# Fitting a minibinder to the strand edge of a UPF0102 protein

Let's begin with an aspartate. It sits on a strand of our target, the UPF0102 protein HMP0721_0479 from Eubacteriaceae, and our 79-residue starting binder reaches it from both a strand and a helix.

Here is the target: MNDKGQNKQKGNRAEQLAADYLSREKRHQILARNYLTAFGEIDIISKDDETLVFTEVKYRENTDHGLPGQAVGKAKQRHIIQTALYYLQENAVDDRALRFDVIEVWQRDKDRLAIHHIENAFQADRDY

And here is the starting binder: MKKKKKKPLLVPLENKDGLPYSIFVKLKADMTEEELEEKIKRVSKRLKPKDEEEREELLKIVKKIAKKAFKEFKEENKQ

Modelled complex:
């Protein structure tokens, strides 16, 4: 047995906090959550003005923040980009600016969670 | 060996030194560089430059991205 079930519950709380942060503080329009395809999953799809934003939410159990945003590996980046392309096709999106963000969430103390939002954490290119 | 790239829906354009987002556009086999530049400009117009200097810099970035993307697109079509 692994800890995947327990981490899923903690991840769900982190994703809810990230979604609230994006909608309330950053004024994004939330378009979809937990968008799953054969290519991968995107935690939050939102709109920041006219830019479509695809956000990966990471829950961290400690307060050591040595590697923010640099932790999304290239394989995961490719899956997110492929999933985003599928979303664009399914929703008949025309020419568009896209942004790929990372939100890190961790327990600051018993009652508080903290957020670190990394805008444009990685970019799509044609090399994949 | 690689999949054919002659049926483009939306494709990303490289802009590593330019805009704070990825630009996805539809490419067509007979597209001109000017048409591609206009597509990129249209996508970019929502970045509201605060003055004319920023607007001119944005336009330079758009032209650079379009030129690079067009060259790569034409090279792919020759194969």
């Amino acid at each position: 047995m692994n800890d995947k079930g327990q981490n899923k519950q903690k991840g769900n709380r982190a994703e809810q906090l990230a979604a609230d942060y994006l909608s309330r503080e950053k004024r994004h329009q939330i378009l979809a959550r937990n968008y799953l395809t054969a290519f991968g999953e995107i935690d939050i799809i939102s709109k920041d003005d006219e830019t479509l934003v695809f956000t990966e939410v990471k829950y961290r159990e400690n307060t050591d923040h040595g590697l923010p945003g640099q932790a999304v590996g290239k394989a995961k980046q490719r899956h997110i980009i492929q999933t985003a392309l599928y979303y664009l096709q399914e929703n008949a999106v025309d020419d568009r600016a896209l942004r790929f963000d990372v939100i890190e969430v961790w327990q600051r103390d018993k009652d508080r969670l903290a957020i670190h939002h990394i805008e444009n954490a990685f970019q799509a290119d044609r090399d994949y | 060996m690689k999949k054919k790239k002659k049926k483009p829906l939306l494709v990303p354009l490289e802009n590593k030194d330019g805009l704070p987002y990825s630009i996805f556009v539809k490419l067509k086999a007979d597209m001109t560089e000017e048409e591609l530049e206009e597509k990129i400009k249209r996508v970019s117009k929502r970045l509201k430059p605060k003055d004319e200097e920023e607007r001119e810099e944005l336009l330079k970035i758009v032209k650079k991205i379009a030129k690079k993307a067009f060259k790569e697109f034409k090279e792919e079509n020759k194969q």

Every structure and outcome here is a computed prediction, with nothing measured at the bench.

That aspartate is the target's Asp95. Next to it, the binder's second strand pairs with the backbone of target Arg96 and Leu98, near the hydrophobic helix residues Leu85 and Leu88. Each mutant is made from, and compared with, the best design so far.

## Glu76 to Leu

For Glu76 to Leu, the predicted call is worse. This second-helix glutamate forms a salt bridge with target Arg126. Leucine cannot, and the binder is no longer placed reliably, so we keep Glu76.

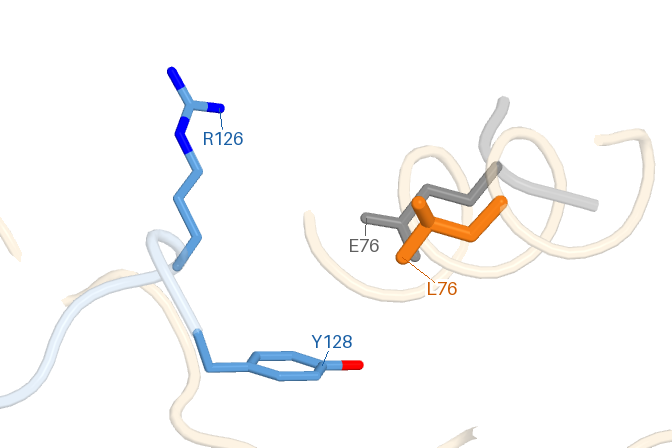
Glu76 to Leu near target Arg126 and Tyr128, with the old side chain gray, the new one orange and the target's residues blue. In every panel, a dashed line is a polar contact in that particular model; the text follows the consensus of the predictions, so the two can differ.

## Pro20 to Lys

In the predictions, Pro20 to Lys appears to boost binding. Proline, on the second strand, only grazes the target. Lysine lies against target Asn120 and Gln123 and hydrogen-bonds to Asn120 through its backbone. Replacing proline may free the strand to fit, though the whole binder also shifts. We carry Lys20 forward.

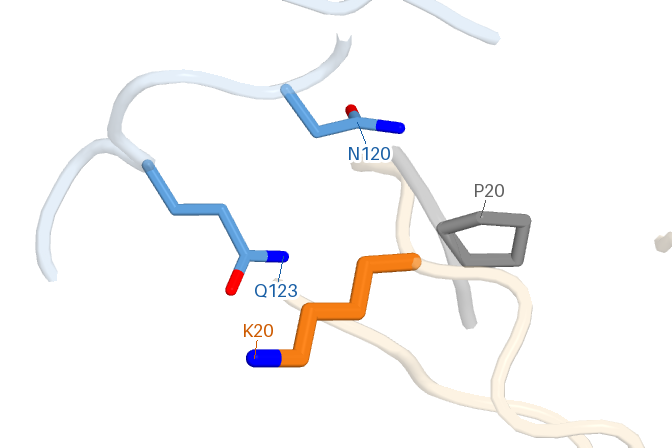
Pro20 to Lys beside target Asn120 and Gln123.

## Lys48 to Ala

As for Lys48 to Ala, the mutant is predicted to bind far more loosely. This loop lysine hydrogen-bonds to target Thr51. Alanine's methyl group cannot, and no dependable binding arrangement emerges.

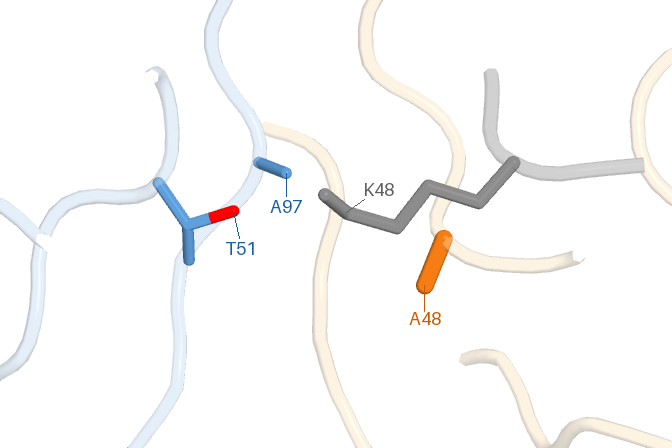
Lys48 to Ala near target Thr51 and Ala97.

## Glu72 to Tyr

Glu72 to Tyr gets a computed verdict of worse. Neither residue makes steady target contact from the second helix, so the effect is probably indirect. Contacts rearrange elsewhere, and binder Arg42 loses its salt bridge to target Asp95.

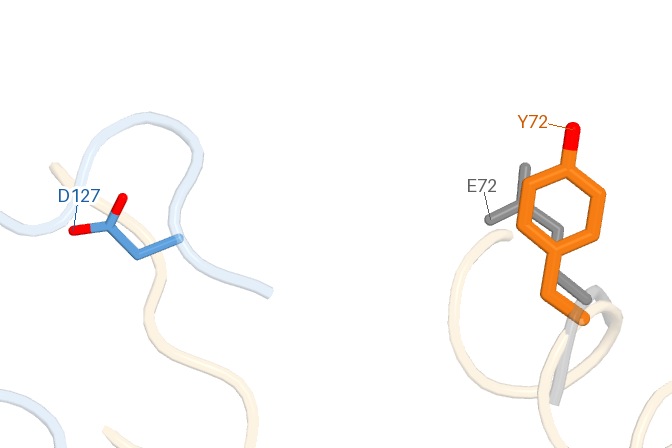
Glu72 to Tyr near target Asp127.

## Leu13 to Ala

As modelled, Leu13 to Ala appears neutral. On the first strand, leucine just brushes target Gln123, while alanine makes a backbone hydrogen bond to it. Binder Lys20 loses its bond to target Asn120, so gains and losses may cancel. Leu13 stays.

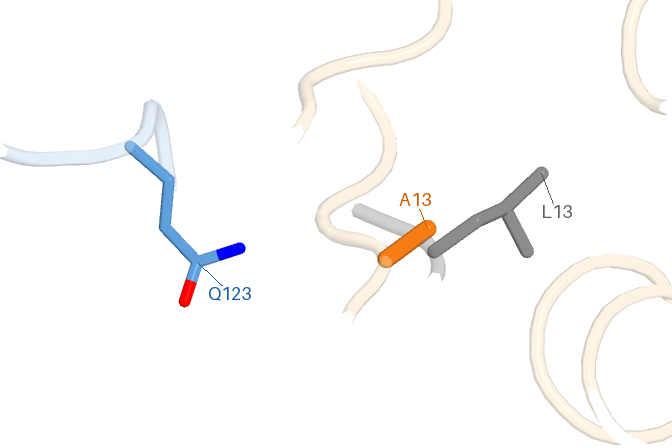
Leu13 to Ala beside target Gln123.

## Leu10 to His

With Leu10 to His, we expect much looser binding. This first-strand leucine nestles among target Leu85, Leu98 and Ala124. With histidine the binder's placement becomes uncertain, presumably because a polar ring suits that greasy patch poorly.

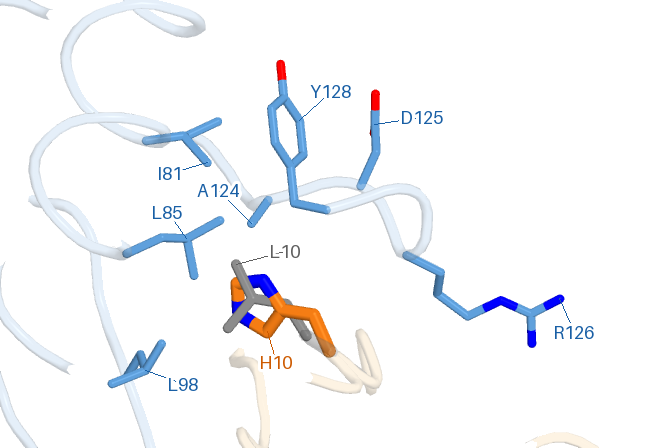
Leu10 to His among target residues including Leu85, Leu98 and Ala124.

## Leu13 to Gln and Arg42 to Ile

For Leu13 to Gln with Arg42 to Ile, the predicted call is worse. Position 13 loses its faint contact with target Gln123, and position 42, on the first helix, loses its salt bridge to target Asp95. The lost charge is a plausible culprit, but we cannot separate the changes.

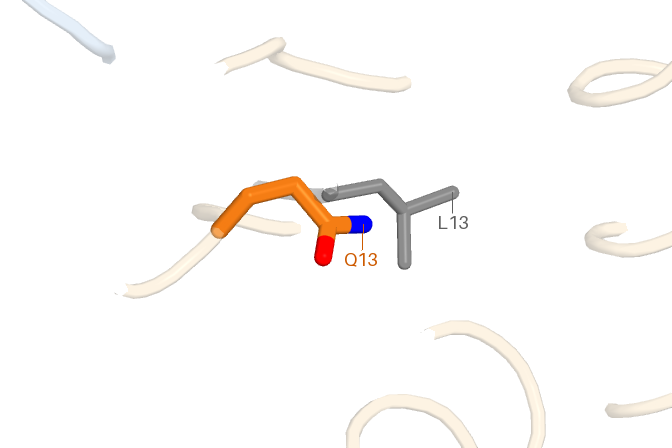
Leu13 to Gln, with no target residue close enough to draw.

## Ser22 to Thr and Lys26 to Val

In the computation, Ser22 to Thr with Lys26 to Val appears to boost binding greatly. These second-strand positions keep their backbone bonds to target Leu98 and Asp94. Thr22 gives up serine's packing against Leu98, while Val26 adds packing against Asp94.

Both new side chains are beta-branched, a shape that favors strands, so they may steady the pairing edge. Neither earns the credit alone, and both join the best design so far.

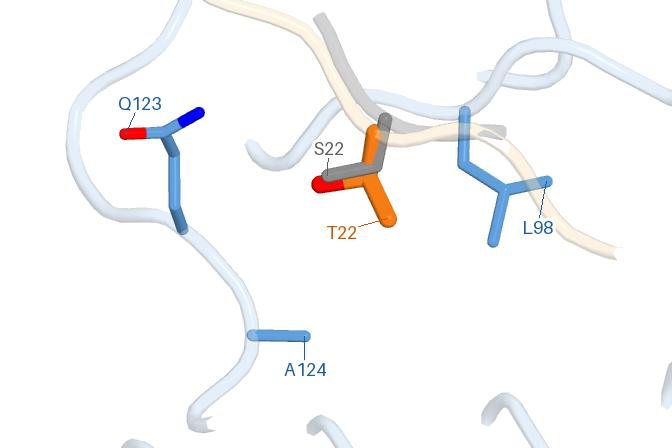
Ser22 to Thr near target Leu98, Gln123 and Ala124.

## Leu13 to Ile

Turning to Leu13 to Ile, the predicted grip is looser. Leu13 now has a backbone hydrogen bond to target Gln123, and isoleucine keeps it. Elsewhere, binder Ile23 leaves target Ala97, but the local contacts offer no explanation.

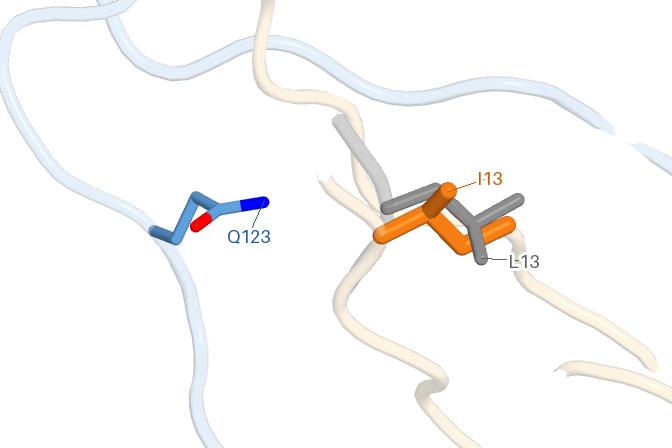
Leu13 to Ile beside target Gln123.

## Phe24 to Leu

On Phe24 to Leu, the computed call is worse. From the second strand, the ring touches target Leu85, Leu88, Val93, Asp94 and Leu98. Leucine keeps the backbone bonds to target Asp95 and Arg96 but misses Leu85, suggesting it is too small for the space.

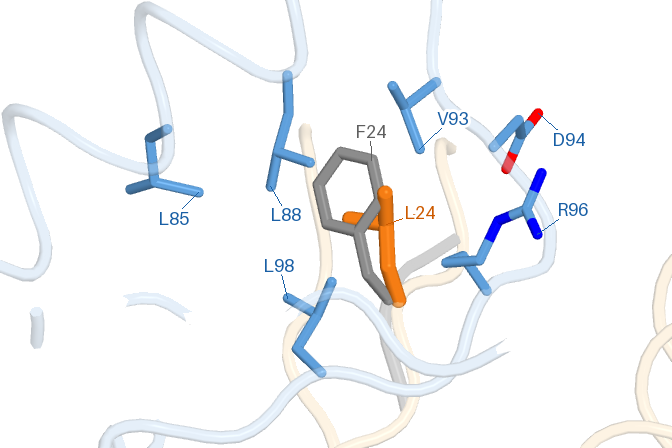
Phe24 to Leu among target residues including Leu85, Leu88 and Leu98.

## Tyr21 to Asn

By prediction, Tyr21 to Asn appears to compromise binding severely. Tyrosine's backbone bond to target Gln123 gives way to glancing contacts. Farther along, binder Phe24 and Val26 lose backbone bonds to target Asp95 and Asp94. Asparagine is a poorer strand former and may unsettle the whole second strand.

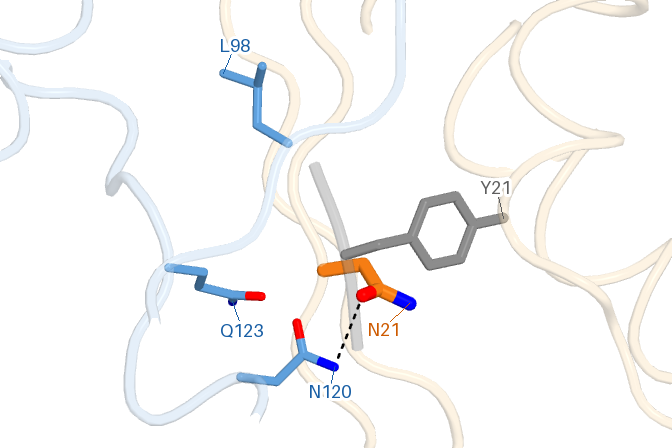
Tyr21 to Asn near target Leu98, Asn120 and Gln123.

## Phe24 to Leu and Leu59 to Phe

With Phe24 to Leu plus Leu59 to Phe, modelled binding is far looser. Position 24 loses target Leu85, Val93 and Asp94, along with its backbone bond to Asp95. Position 59, on the second helix, has no lasting target contact either way. Since Leu24 alone costs less, the added ring may disturb the binder's own packing.

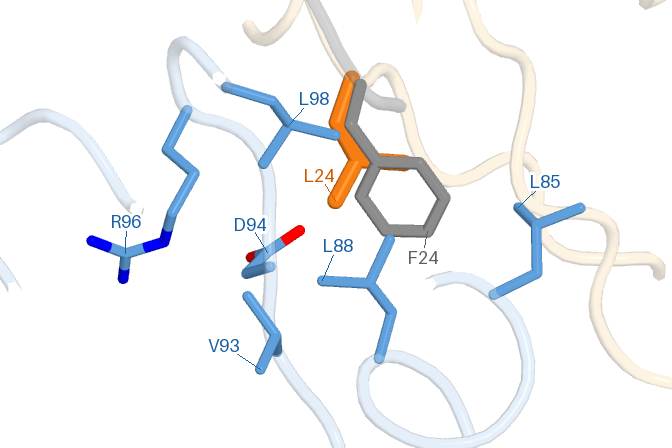
Phe24 to Leu near target residues including Leu85, Val93 and Asp94.

## Phe24 to His

Phe24 to His draws a predicted verdict of worse. Histidine preserves the backbone pairing and still meets target Leu88 and Leu98, but loses Leu85, Val93 and Asp94. A smaller, more polar ring seems to fill this pocket less well.

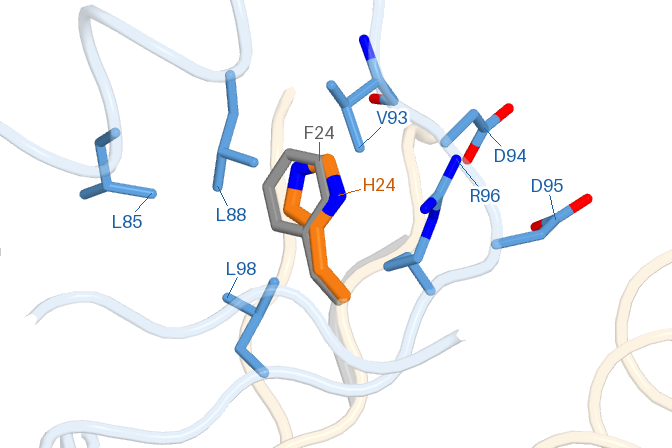
Phe24 to His among target residues including Leu85, Leu88 and Val93.

## Lys20 to Glu

As computed, Lys20 to Glu appears to compromise binding badly. Contacts with target Asn120 and Gln123 survive, so they don't explain it. Perhaps a negative charge is unwelcome near a site rich in acidic residues.

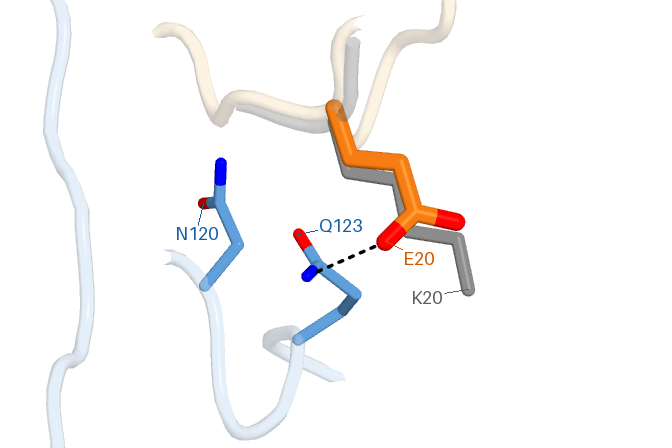
Lys20 to Glu beside target Asn120 and Gln123.

## Lys48 to Leu

As for Lys48 to Leu, predicted binding is about that of the best design so far. The hydrogen bond to target Thr51 goes, while binder Leu47 gains contact with target Asp95 and Arg96. That bond therefore looks dispensable, and alanine's earlier trouble may involve size or loop shape. We keep Lys48.

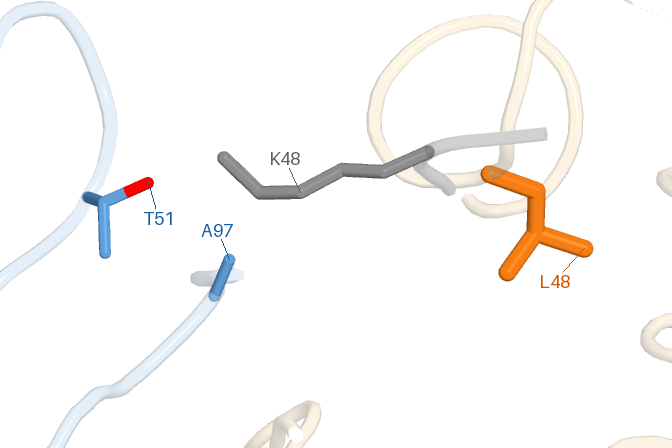
Lys48 to Leu near target Thr51 and Ala97.

## Arg42 to Leu

For Arg42 to Leu, the modelled call is far worse. Leucine cannot replace the salt bridge to target Asp95, and the binder finds no convincing position. This time the change stands alone, strengthening the case that the charge pair matters.

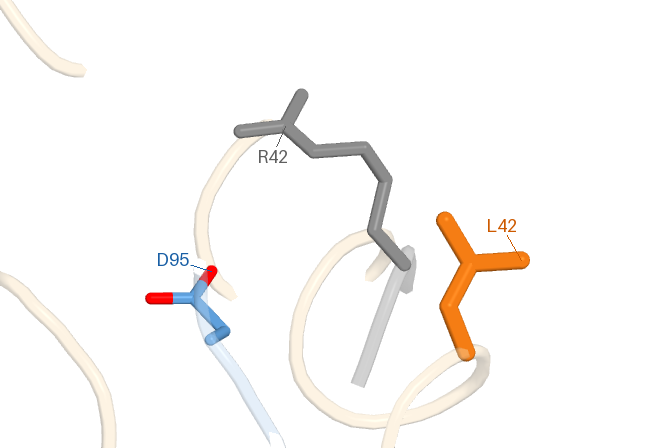
Arg42 to Leu beside target Asp95.

## Leu10 to Phe

In the predictions, Leu10 to Phe appears to strengthen binding. The ring retains target Leu85 and Ala124, lets go of Tyr128, and adds Ile81, Leu88 and Leu98. Given histidine's result, hydrophobic bulk seems to be what this patch rewards. We carry Phe10 forward.

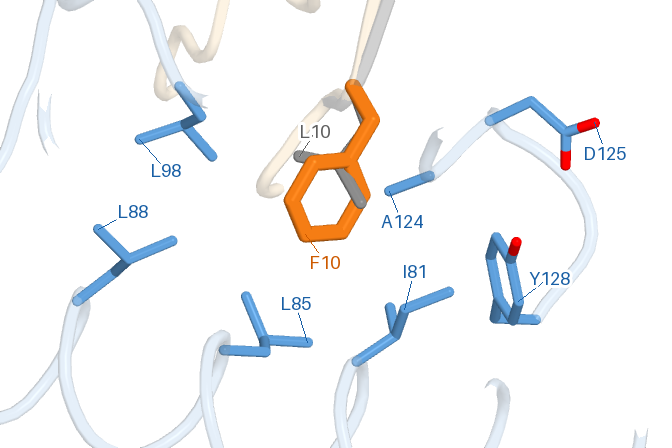
Leu10 to Phe among target residues including Ile81, Leu85, Leu88 and Leu98.

## Ile23 to Phe

With Ile23 to Phe, expected binding is much looser. Isoleucine, on the second strand, rests against target Ala97, whereas phenylalanine merely skims Arg96. Binder Phe24 and Val26 lose backbone bonds to target Asp95 and Asp94, so the larger ring may pry the strands apart.

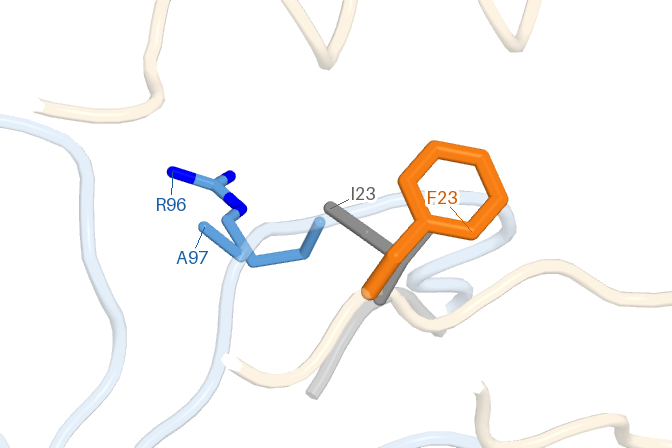
Ile23 to Phe near target Arg96 and Ala97.

## What this target wants

The overall best design combines Pro20 to Lys, Ser22 to Thr, Lys26 to Val and Leu10 to Phe. It is predicted to bind far better than the start, with a confidently modelled interface.

Here is its sequence: MKKKKKKPLFVPLENKDGLKYTIFVVLKADMTEEELEEKIKRVSKRLKPKDEEEREELLKIVKKIAKKAFKEFKEENKQ

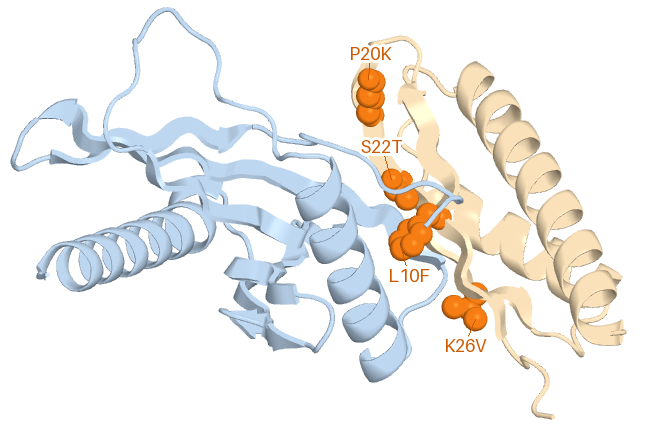
The whole final complex, with the target pale blue, the binder pale orange and side chains that differ from the start as orange spheres.

So what do the predictions favor? First, a well-formed binder strand at positions 20 to 26, running along target Asp94 to Leu98 and reaching Asn120 and Gln123. They prefer lysine to proline or glutamate at 20, tyrosine to asparagine at 21, and isoleucine to phenylalanine at 23, with Thr22 and Val26 favored as a pair.

Second, they favor large hydrophobic rings at binder positions 10 and 24, covering target Leu85, Leu88 and Leu98. At both, phenylalanine beats the smaller leucine and the polar histidine.

Third, they favor positive charge facing our opening aspartate, target Asp95. Binder Lys39 and Arg42 both supply it, and a hydrophobic replacement at 42 is one to avoid. Around the binder's rim, the predictions support keeping Glu72 and Glu76, leucine or alanine over isoleucine at 13, and lysine or leucine over alanine at 48.